The target is dihydrodipicolinate reductase from Alphaproteobacteria.

Target sequence: MLNRLLSTALISFAAVHGAFAQDGAPMTTEELTSLTANGVTLTLGGAGMGYTGELALAADGTATGGAKMDNGNTLSIAGTWAIRDGQFCRTWADLDGGKEVCETWIKTSDTSVEVYNGDQMLGVNSW

Starting nanobody, numbered sequentially along the chain: EVQLVESGGGVVQPGGSLRLSCVASRIIRNLLVVAWYRQTPGNQRDWLATIIGFGPTAYADSVKGRFTVSRDNAKNTVYLQMNSLRPEDTALYYCRDERRGYWGQGTLVTVSS

Predicted structure:
């Protein structure tokens, strides 16, 4: 009963939601948790971004990965992560003086985000 | 219309320190990958250091341990801290937005007694 009514109403709303995905909206705690709960490998950067890489987020709150810069130099990323209050918070070994940094992930598609700290863009993640 | 402006260059004695700044225009918010280069007359620009917006850095062997690149997101500014300067560090220093390919105009560092 309810599903049939929702299906009829969704035709009207689905065109709006499907055609106008919420680009520019921050990922919520629930969305971040759903993405990361069973582990996920992120693509970092990409063509035209100045770097490319991968970051494997393990379900136990650890992470490993690396990036290659356009000049050919590479780096490794390792540390811990957690989801807090709508933010992806991480501590990378030997980076940021060992301080935790919390990022706001702003959706750019169903599988990609721009990453911010305050009003400064830090990078692009996709999956 | 992107404006990258280096500053902080000057004359310093060997063993001294300088901090260079690379400031982007306030309308340019997305400094994802910023690198520092230097150039001596008659030579190509040499890569020195890079910082990626989410924190990682890399350094050329010639400056590793002496130079540190850092970023202040609130000021839309990237820094190059140069310690233990040597006469061979004398050069015109540039920052570059590596994603967009924009160069600043350079700041001169002279290391001499």
């Amino acid at each position: 009963m309810l599903n049939r009514l929702l299906s009829t109403a969704l035709i009207s709303f689905a065109a709006v939601h499907g055609a106008f995905a919420q680009d520019g909206a921050p990922m919520t705690t629930e969305e971040l948790t759903s993405l990361t709960a069973n582990g996920v490998t992120l693509t970092l950067g990409g063509a035209g971004m100045g770097y490319t890489g991968e970051l494997a987020l393990a379900a136990d709150g650890t992470a490993t990965g690396g990036a290659k810069m356009d000049n050919g130099n590479t780096l490794s990323i390792a540390g811990t992560w957690a989801i807090r209050d709508g933010q992806f918070c991480r501590t990378w070994a030997d980076l940021d003086g060992g301080k935790e940094v919390c990022e706001t992930w702003i959706k750019t598609s169903d599988t990609s985000v721009e990453v911010y700290n305050g009003d400064q863009m830090l990078g692009v993640n996709s999956w | 219309e992107v404006q990258l402006v280096e500053s902080g260059g000057g004359v310093v004695q060997p063993g001294g320190s300088l901090r260079l700044s690379c400031v982007a225009s306030r309308i340019i918010r997305n400094l994802l990958v910023v690198a520092w280069y230097r150039q001596t007359p008659g030579n190509q620009r040499d890569w020195l250091a890079t910082i990626i917006g989410f924190g990682p850095t890399a350094y050329a062997d010639s400056v590793k341990g002496r130079f540190t690149v850092s970023r202040d997101n609130a000021k839309n500014t990237v820094y190059l801290q140069m310690n233990s300067l040597r006469p061979e560090d004398t050069a015109l220093y540039y920052c570059r937005d590596e994603r967009r390919g924009y160069w600043g105009q350079g700041t001169l560092v002279t290391v001499s007694s």

All structures and mutational effects described here are computed predictions, not measurements.

## Leu32Val

Leu32, in the binder's CDR1, rests against target Met121, Leu122 and Gly123. The Leu32Val variant probably binds more strongly than the starting design, and it becomes the baseline. Valine contacts target Met49 and Met121. Elsewhere, binder Pro56 reaches target Ile77, and binder Asn73 gains a hydrogen bond to target Asn117. The shorter side chain may let the nanobody settle differently.

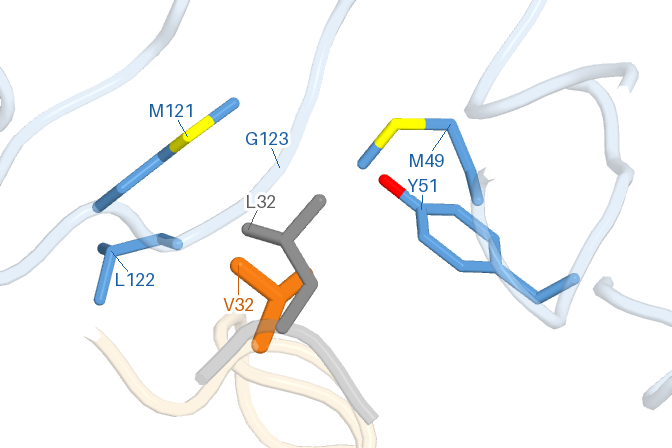
Leu32Val, with the old side chain in gray, the new one in orange, and target residues including Met49 and Met121 in blue. These views use one predicted model apiece and draw its polar contacts as dashes; the text counts only contacts that most of the models share.

## Leu31Pro

The neighboring Leu31 forms a hydrogen bond from its backbone to target Gln120. In the Leu31Pro variant, predicted binding is far weaker than in the baseline. No reliable binding pose emerges. Proline lacks an amide hydrogen and restricts backbone angles, so it may disrupt that bond or distort CDR1.

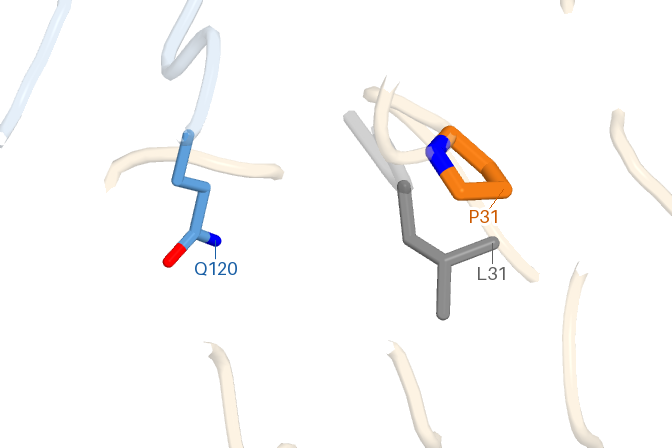
Leu31Pro beside target Gln120.

## Gly53Trp+Phe54Trp

In CDR2, Gly53 grazes target Leu122, while Phe54 lies against target Leu44, Tyr51 and Ile77 and hydrogen-bonds through its backbone to target Arg90. Gly53Trp+Phe54Trp appears to impair binding severely. The complex cannot be modelled with confidence. Adjacent tryptophans may overcrowd the loop, although their separate effects are unknown.

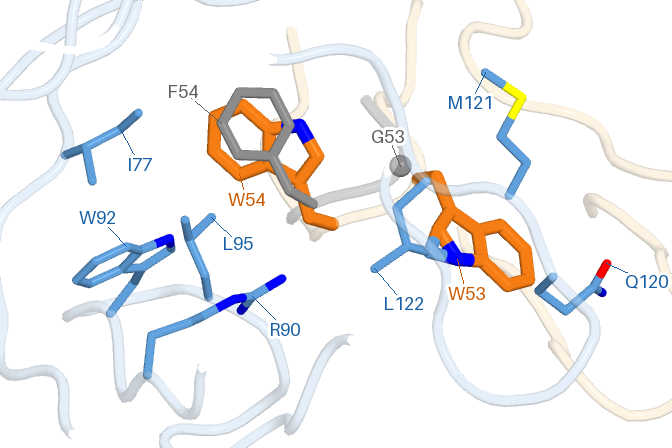
Gly53Trp+Phe54Trp with target Ile77, Arg90, Trp92 and Leu122.

## Ile52Trp

Ile52, also in CDR2, makes nonpolar contact with target Tyr51 and Met69. Adding Ile52Trp to the binder should make binding weaker. The nanobody's placement becomes uncertain. Tryptophan is also hydrophobic, so the likely difficulty is the size and shape of its rigid rings.

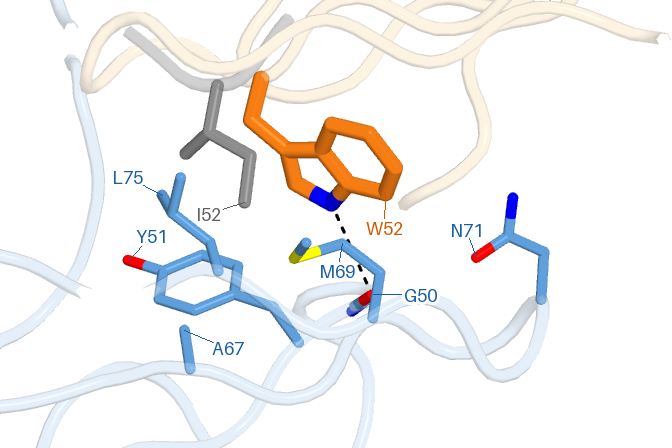
Ile52Trp near target Tyr51, Met69 and Leu75.

## Gly53Met

Gly53Met adds a flexible side chain where the binder only brushes target Leu122. The variant is likely a poorer binder than the baseline, and it has no well-defined pose. There may be little room here, or the loop may need a backbone conformation that glycine adopts most easily.

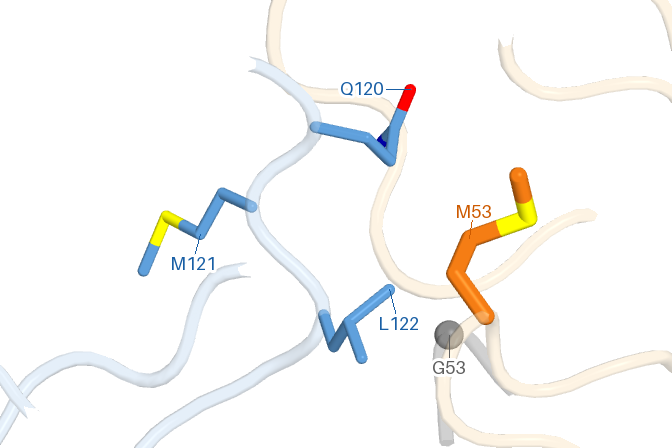
Gly53Met alongside target Gln120, Met121 and Leu122.

## Ile52Arg

Ile52Arg places a long, positively charged side chain where isoleucine meets target Tyr51 and Met69. This variant probably binds much less strongly. No dependable complex is predicted, plausibly because burying a charge against this largely nonpolar patch costs too much hydration energy.

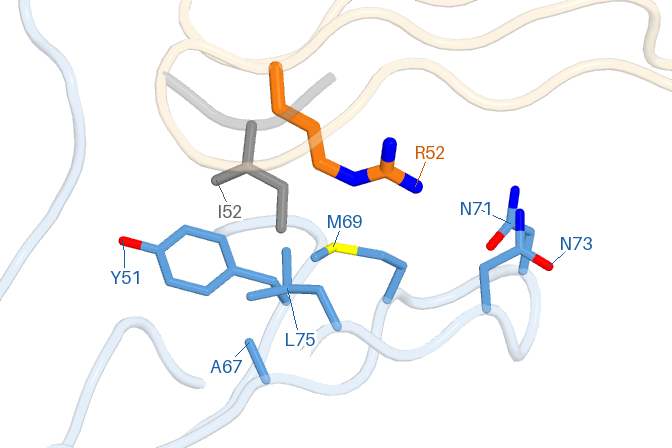
Ile52Arg with target Tyr51, Met69, Asn71 and Leu75.

## Gly53Phe

Gly53Phe introduces an aromatic ring at the binder's glancing contact with target Leu122. In this variant, the association is expected to be far weaker than in the baseline. The binding geometry is unresolved. As with methionine, crowding or lost backbone freedom could be responsible, and a rigid ring may be harder still to accommodate.

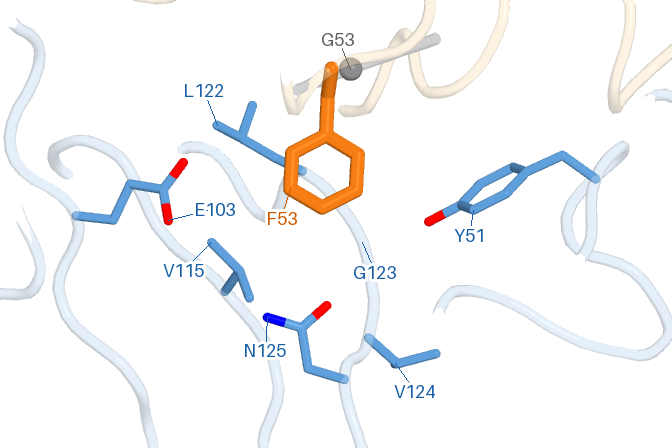
Gly53Phe among target Tyr51, Glu103, Leu122 and Gly123.

## Val32Leu+Arg99Asn

Binder Val32 contacts target Met49 and Met121, and Arg99 in CDR3 lies against target Gly48 and Met49. Val32Leu+Arg99Asn appears to impair binding, and it yields no trustworthy pose. Val32Leu alone would restore the less favored starting sequence, so the loss cannot simply be assigned to asparagine.

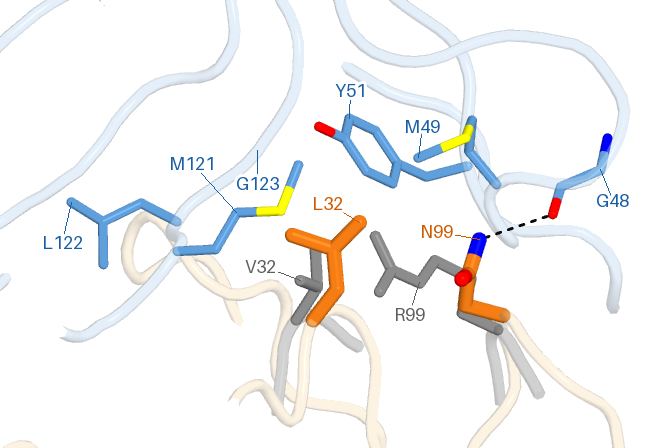
Val32Leu+Arg99Asn with target Gly48, Met49 and Met121.

## Gly55Glu

Gly55 in CDR2 makes only faint contact with target Leu95. Introducing Gly55Glu should make binding much weaker. The prediction does not settle on a docked arrangement. Glutamate may strain the turn, and its charge is probably ill suited to the nearby leucine.

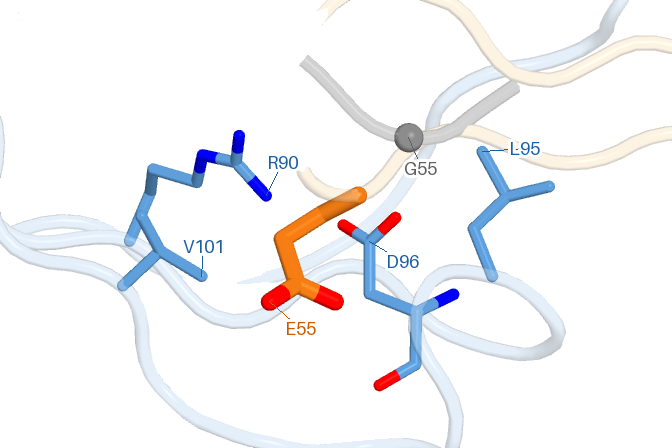
Gly55Glu near target Arg90, Leu95 and Asp96.

## Arg99Ser

Arg99Ser shortens the CDR3 side chain that rests on target Gly48 and Met49 and removes its charge. The variant is likely on par with the baseline and is not carried forward. Serine still contacts target Met49 and adds a hydrogen bond to its backbone. Arginine's length and charge therefore seem dispensable, perhaps because the new bond offsets the lost packing.

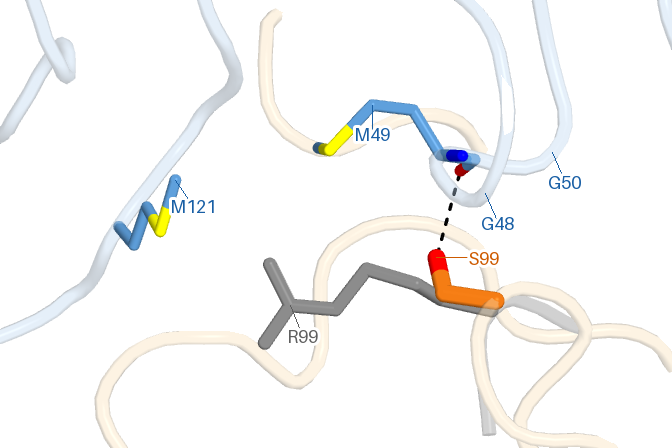
Arg99Ser beside target Gly48, Met49 and Gly50.

## Ile52Leu+Thr57Ala

In CDR2, Ile52 sits against target Tyr51 and Met69, whereas Thr57 only skims target Leu75. The Ile52Leu+Thr57Ala variant probably binds much more strongly, and it becomes the baseline, with Val32 retained.

Leu52 keeps isoleucine's partners and adds target Leu75, while Ala57 lightly touches target Leu75 and Leu95. Binder Phe54 and Pro56 both gain contact with target Trp92, and binder Val32 trades target Met121 for Tyr51. Leucine branches farther from the backbone than isoleucine, which may seat CDR2 more snugly. The smaller alanine could also help the loop adjust, so the credit belongs to the pair.

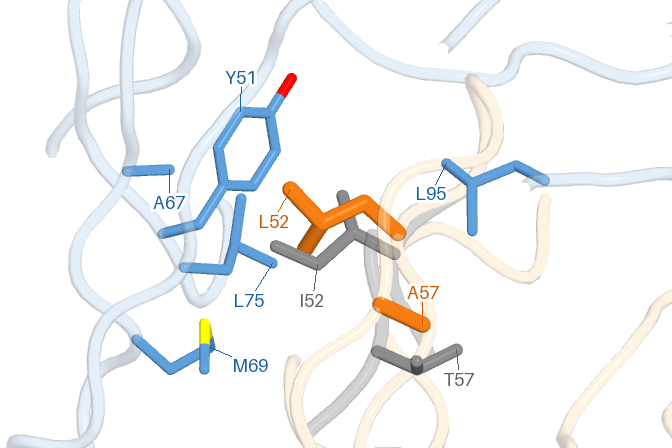
Ile52Leu+Thr57Ala with target Tyr51, Met69, Leu75 and Leu95.

## Gly53Lys

In the new baseline, binder Gly53 still just reaches target Leu122. With Gly53Lys, modelled binding is far weaker, and the nanobody has no clear placement. Charged, aromatic and flexible nonpolar replacements have now all fared poorly, which points to a need for glycine's small size or backbone freedom.

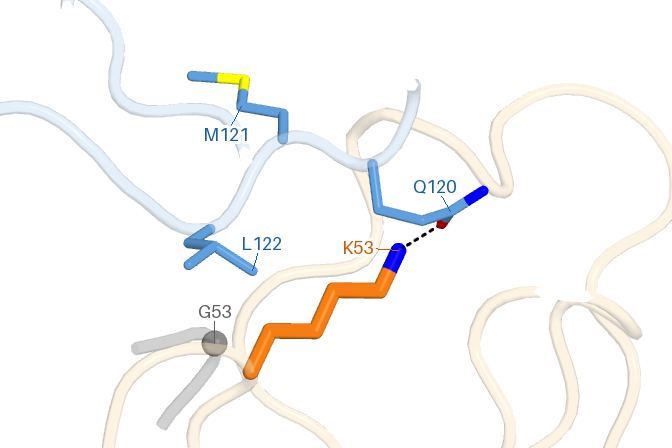
Gly53Lys next to target Gln120, Met121 and Leu122.

## Ala58Asn

Ala58 in CDR2 rests on target Leu75. Ala58Asn appears to impair binding. Asparagine keeps that contact and adds a hydrogen bond to the backbone of target Thr74, so the contacts alone do not explain the loss. The new bond may fail to repay the cost of stripping water from the amide.

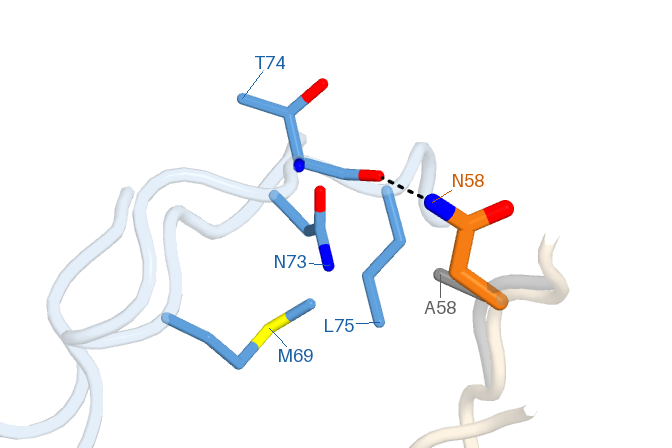
Ala58Asn near target Thr74 and Leu75.

## Leu52Met

Binder Leu52 fits against target Tyr51, Met69 and Leu75. Adding Leu52Met should make binding much weaker. Methionine touches the same residues, but contacts shift around it. Binder Phe54 loses target Trp92, binder Val33 loses target Gly50, and binder Val32 exchanges target Tyr51 for Met121, while binder Ala58 gains target Met69. The unbranched side chain seems to seat the surrounding interface less well.

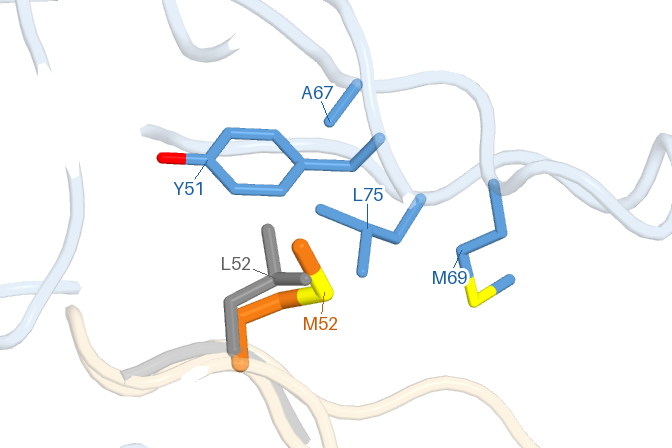
Leu52Met among target Tyr51, Ala67, Met69 and Leu75.

## Leu52Asp+Gly55Asp

Leu52Asp+Gly55Asp replaces both the leucine facing target Tyr51, Met69 and Leu75 and the glycine that brushes target Arg90, Trp92 and Leu95. The result is likely a far poorer binder than the baseline, with no credible pose. Carboxylates probably suit these mostly nonpolar surroundings badly, despite the nearby arginine, but neither mutation is tested alone.

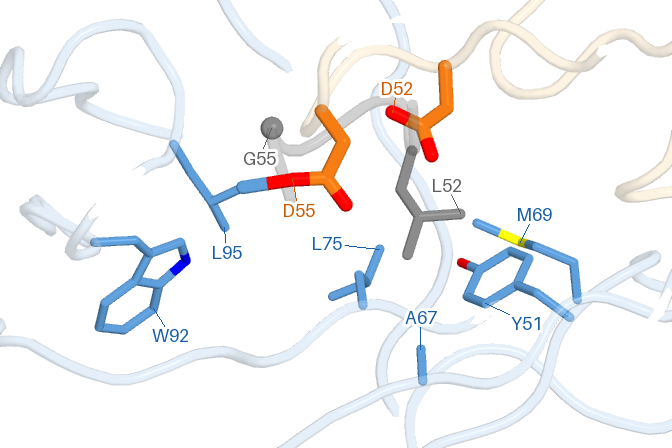
Leu52Asp+Gly55Asp with target Tyr51, Met69, Trp92 and Leu95.

## Leu52Phe

Leu52Phe puts a flat ring where the binder's leucine meets target Tyr51, Met69 and Leu75. The variant probably binds much less strongly. Those contacts persist, and binder Trp47, in the framework, gains target Met69. As with methionine, however, binder Phe54 and Val33 lose target Trp92 and Gly50, respectively, and binder Val32 moves from target Tyr51 to Met121. The repeated pattern suggests that shape at position 52 governs how other binder residues fit.

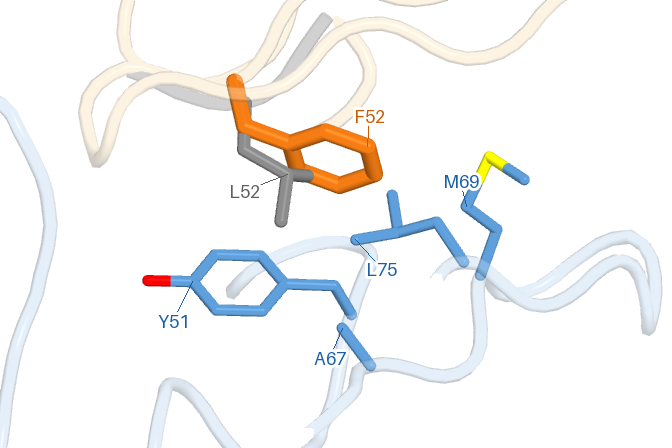
Leu52Phe against target Tyr51, Met69 and Leu75.

## Val32Leu

Binder Val32 now contacts target Met49, Tyr51 and Leu122, and Val32Leu restores the original residue. In this variant, predicted binding is stronger than in the baseline, and the mutation is kept. Leucine contacts target Met49, Met121 and Leu122. Binder Arg29 gains a backbone-to-backbone hydrogen bond with target Met121, while binder Asn30 loses its bond to that residue's backbone.

The preference at position 32 has thus reversed in the presence of Ile52Leu+Thr57Ala. A reseated CDR2 may change the space available to CDR1, which shows why an earlier choice is worth retesting after a change elsewhere.

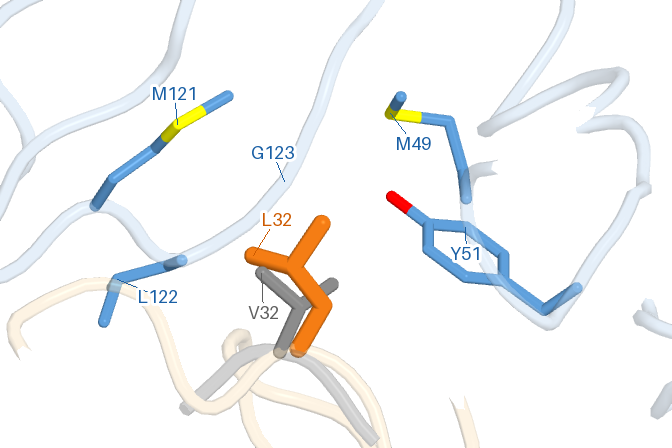
Val32Leu with target Met49, Tyr51, Met121 and Leu122.

## What the predictions favor

The best design overall differs from the start only by Ile52Leu+Thr57Ala, and it is predicted to bind far more strongly, through a confidently modelled interface.

Final sequence: EVQLVESGGGVVQPGGSLRLSCVASRIIRNLLVVAWYRQTPGNQRDWLATILGFGPAAYADSVKGRFTVSRDNAKNTVYLQMNSLRPEDTALYYCRDERRGYWGQGTLVTVSS

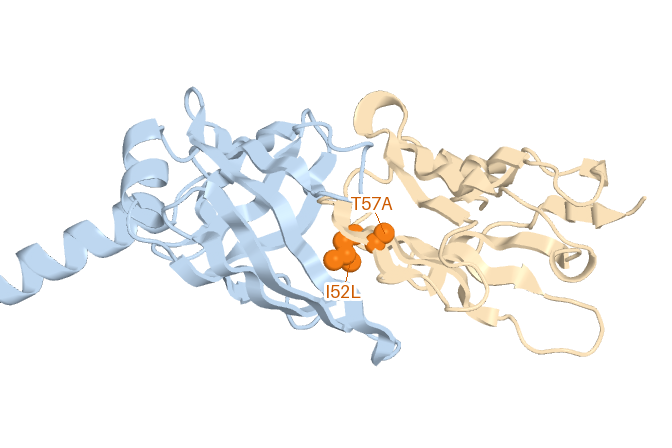
The final complex, with the target in pale blue, the binder in pale orange, and the side chains changed by Ile52Leu+Thr57Ala as orange spheres.

The predictions favor a closely fitted, hydrophobic CDR2. Binder Leu52 covers target Tyr51, Met69 and Leu75. Binder Phe54 contacts target Leu44, Tyr51, Ile77 and Trp92, with hydrogen bonds from its backbone to target Arg90 and Trp92. Binder Pro56 extends this surface across target Leu75, Ile77, Trp92 and Leu95. The preferred loop pairs Leu52 with Ala57, keeps glycine at 53 and 55, and has a small, nonpolar alanine at 58.

Outside CDR2, binder Arg29 and Asn30 engage target Met121, and the binder's framework Asn73 hydrogen-bonds to target Asn117. Binder position 32 suits an aliphatic residue, with leucine preferred to valine alongside the final CDR2, while position 99 accepted serine as readily as arginine where tested.

The predictions disfavor proline at binder position 31, larger or charged side chains at 52, asparagine at 58, and every tested replacement of Gly53 or Gly55. Against this target, matching the shape of the nonpolar surface appears to matter more than adding bulk or an extra hydrogen bond.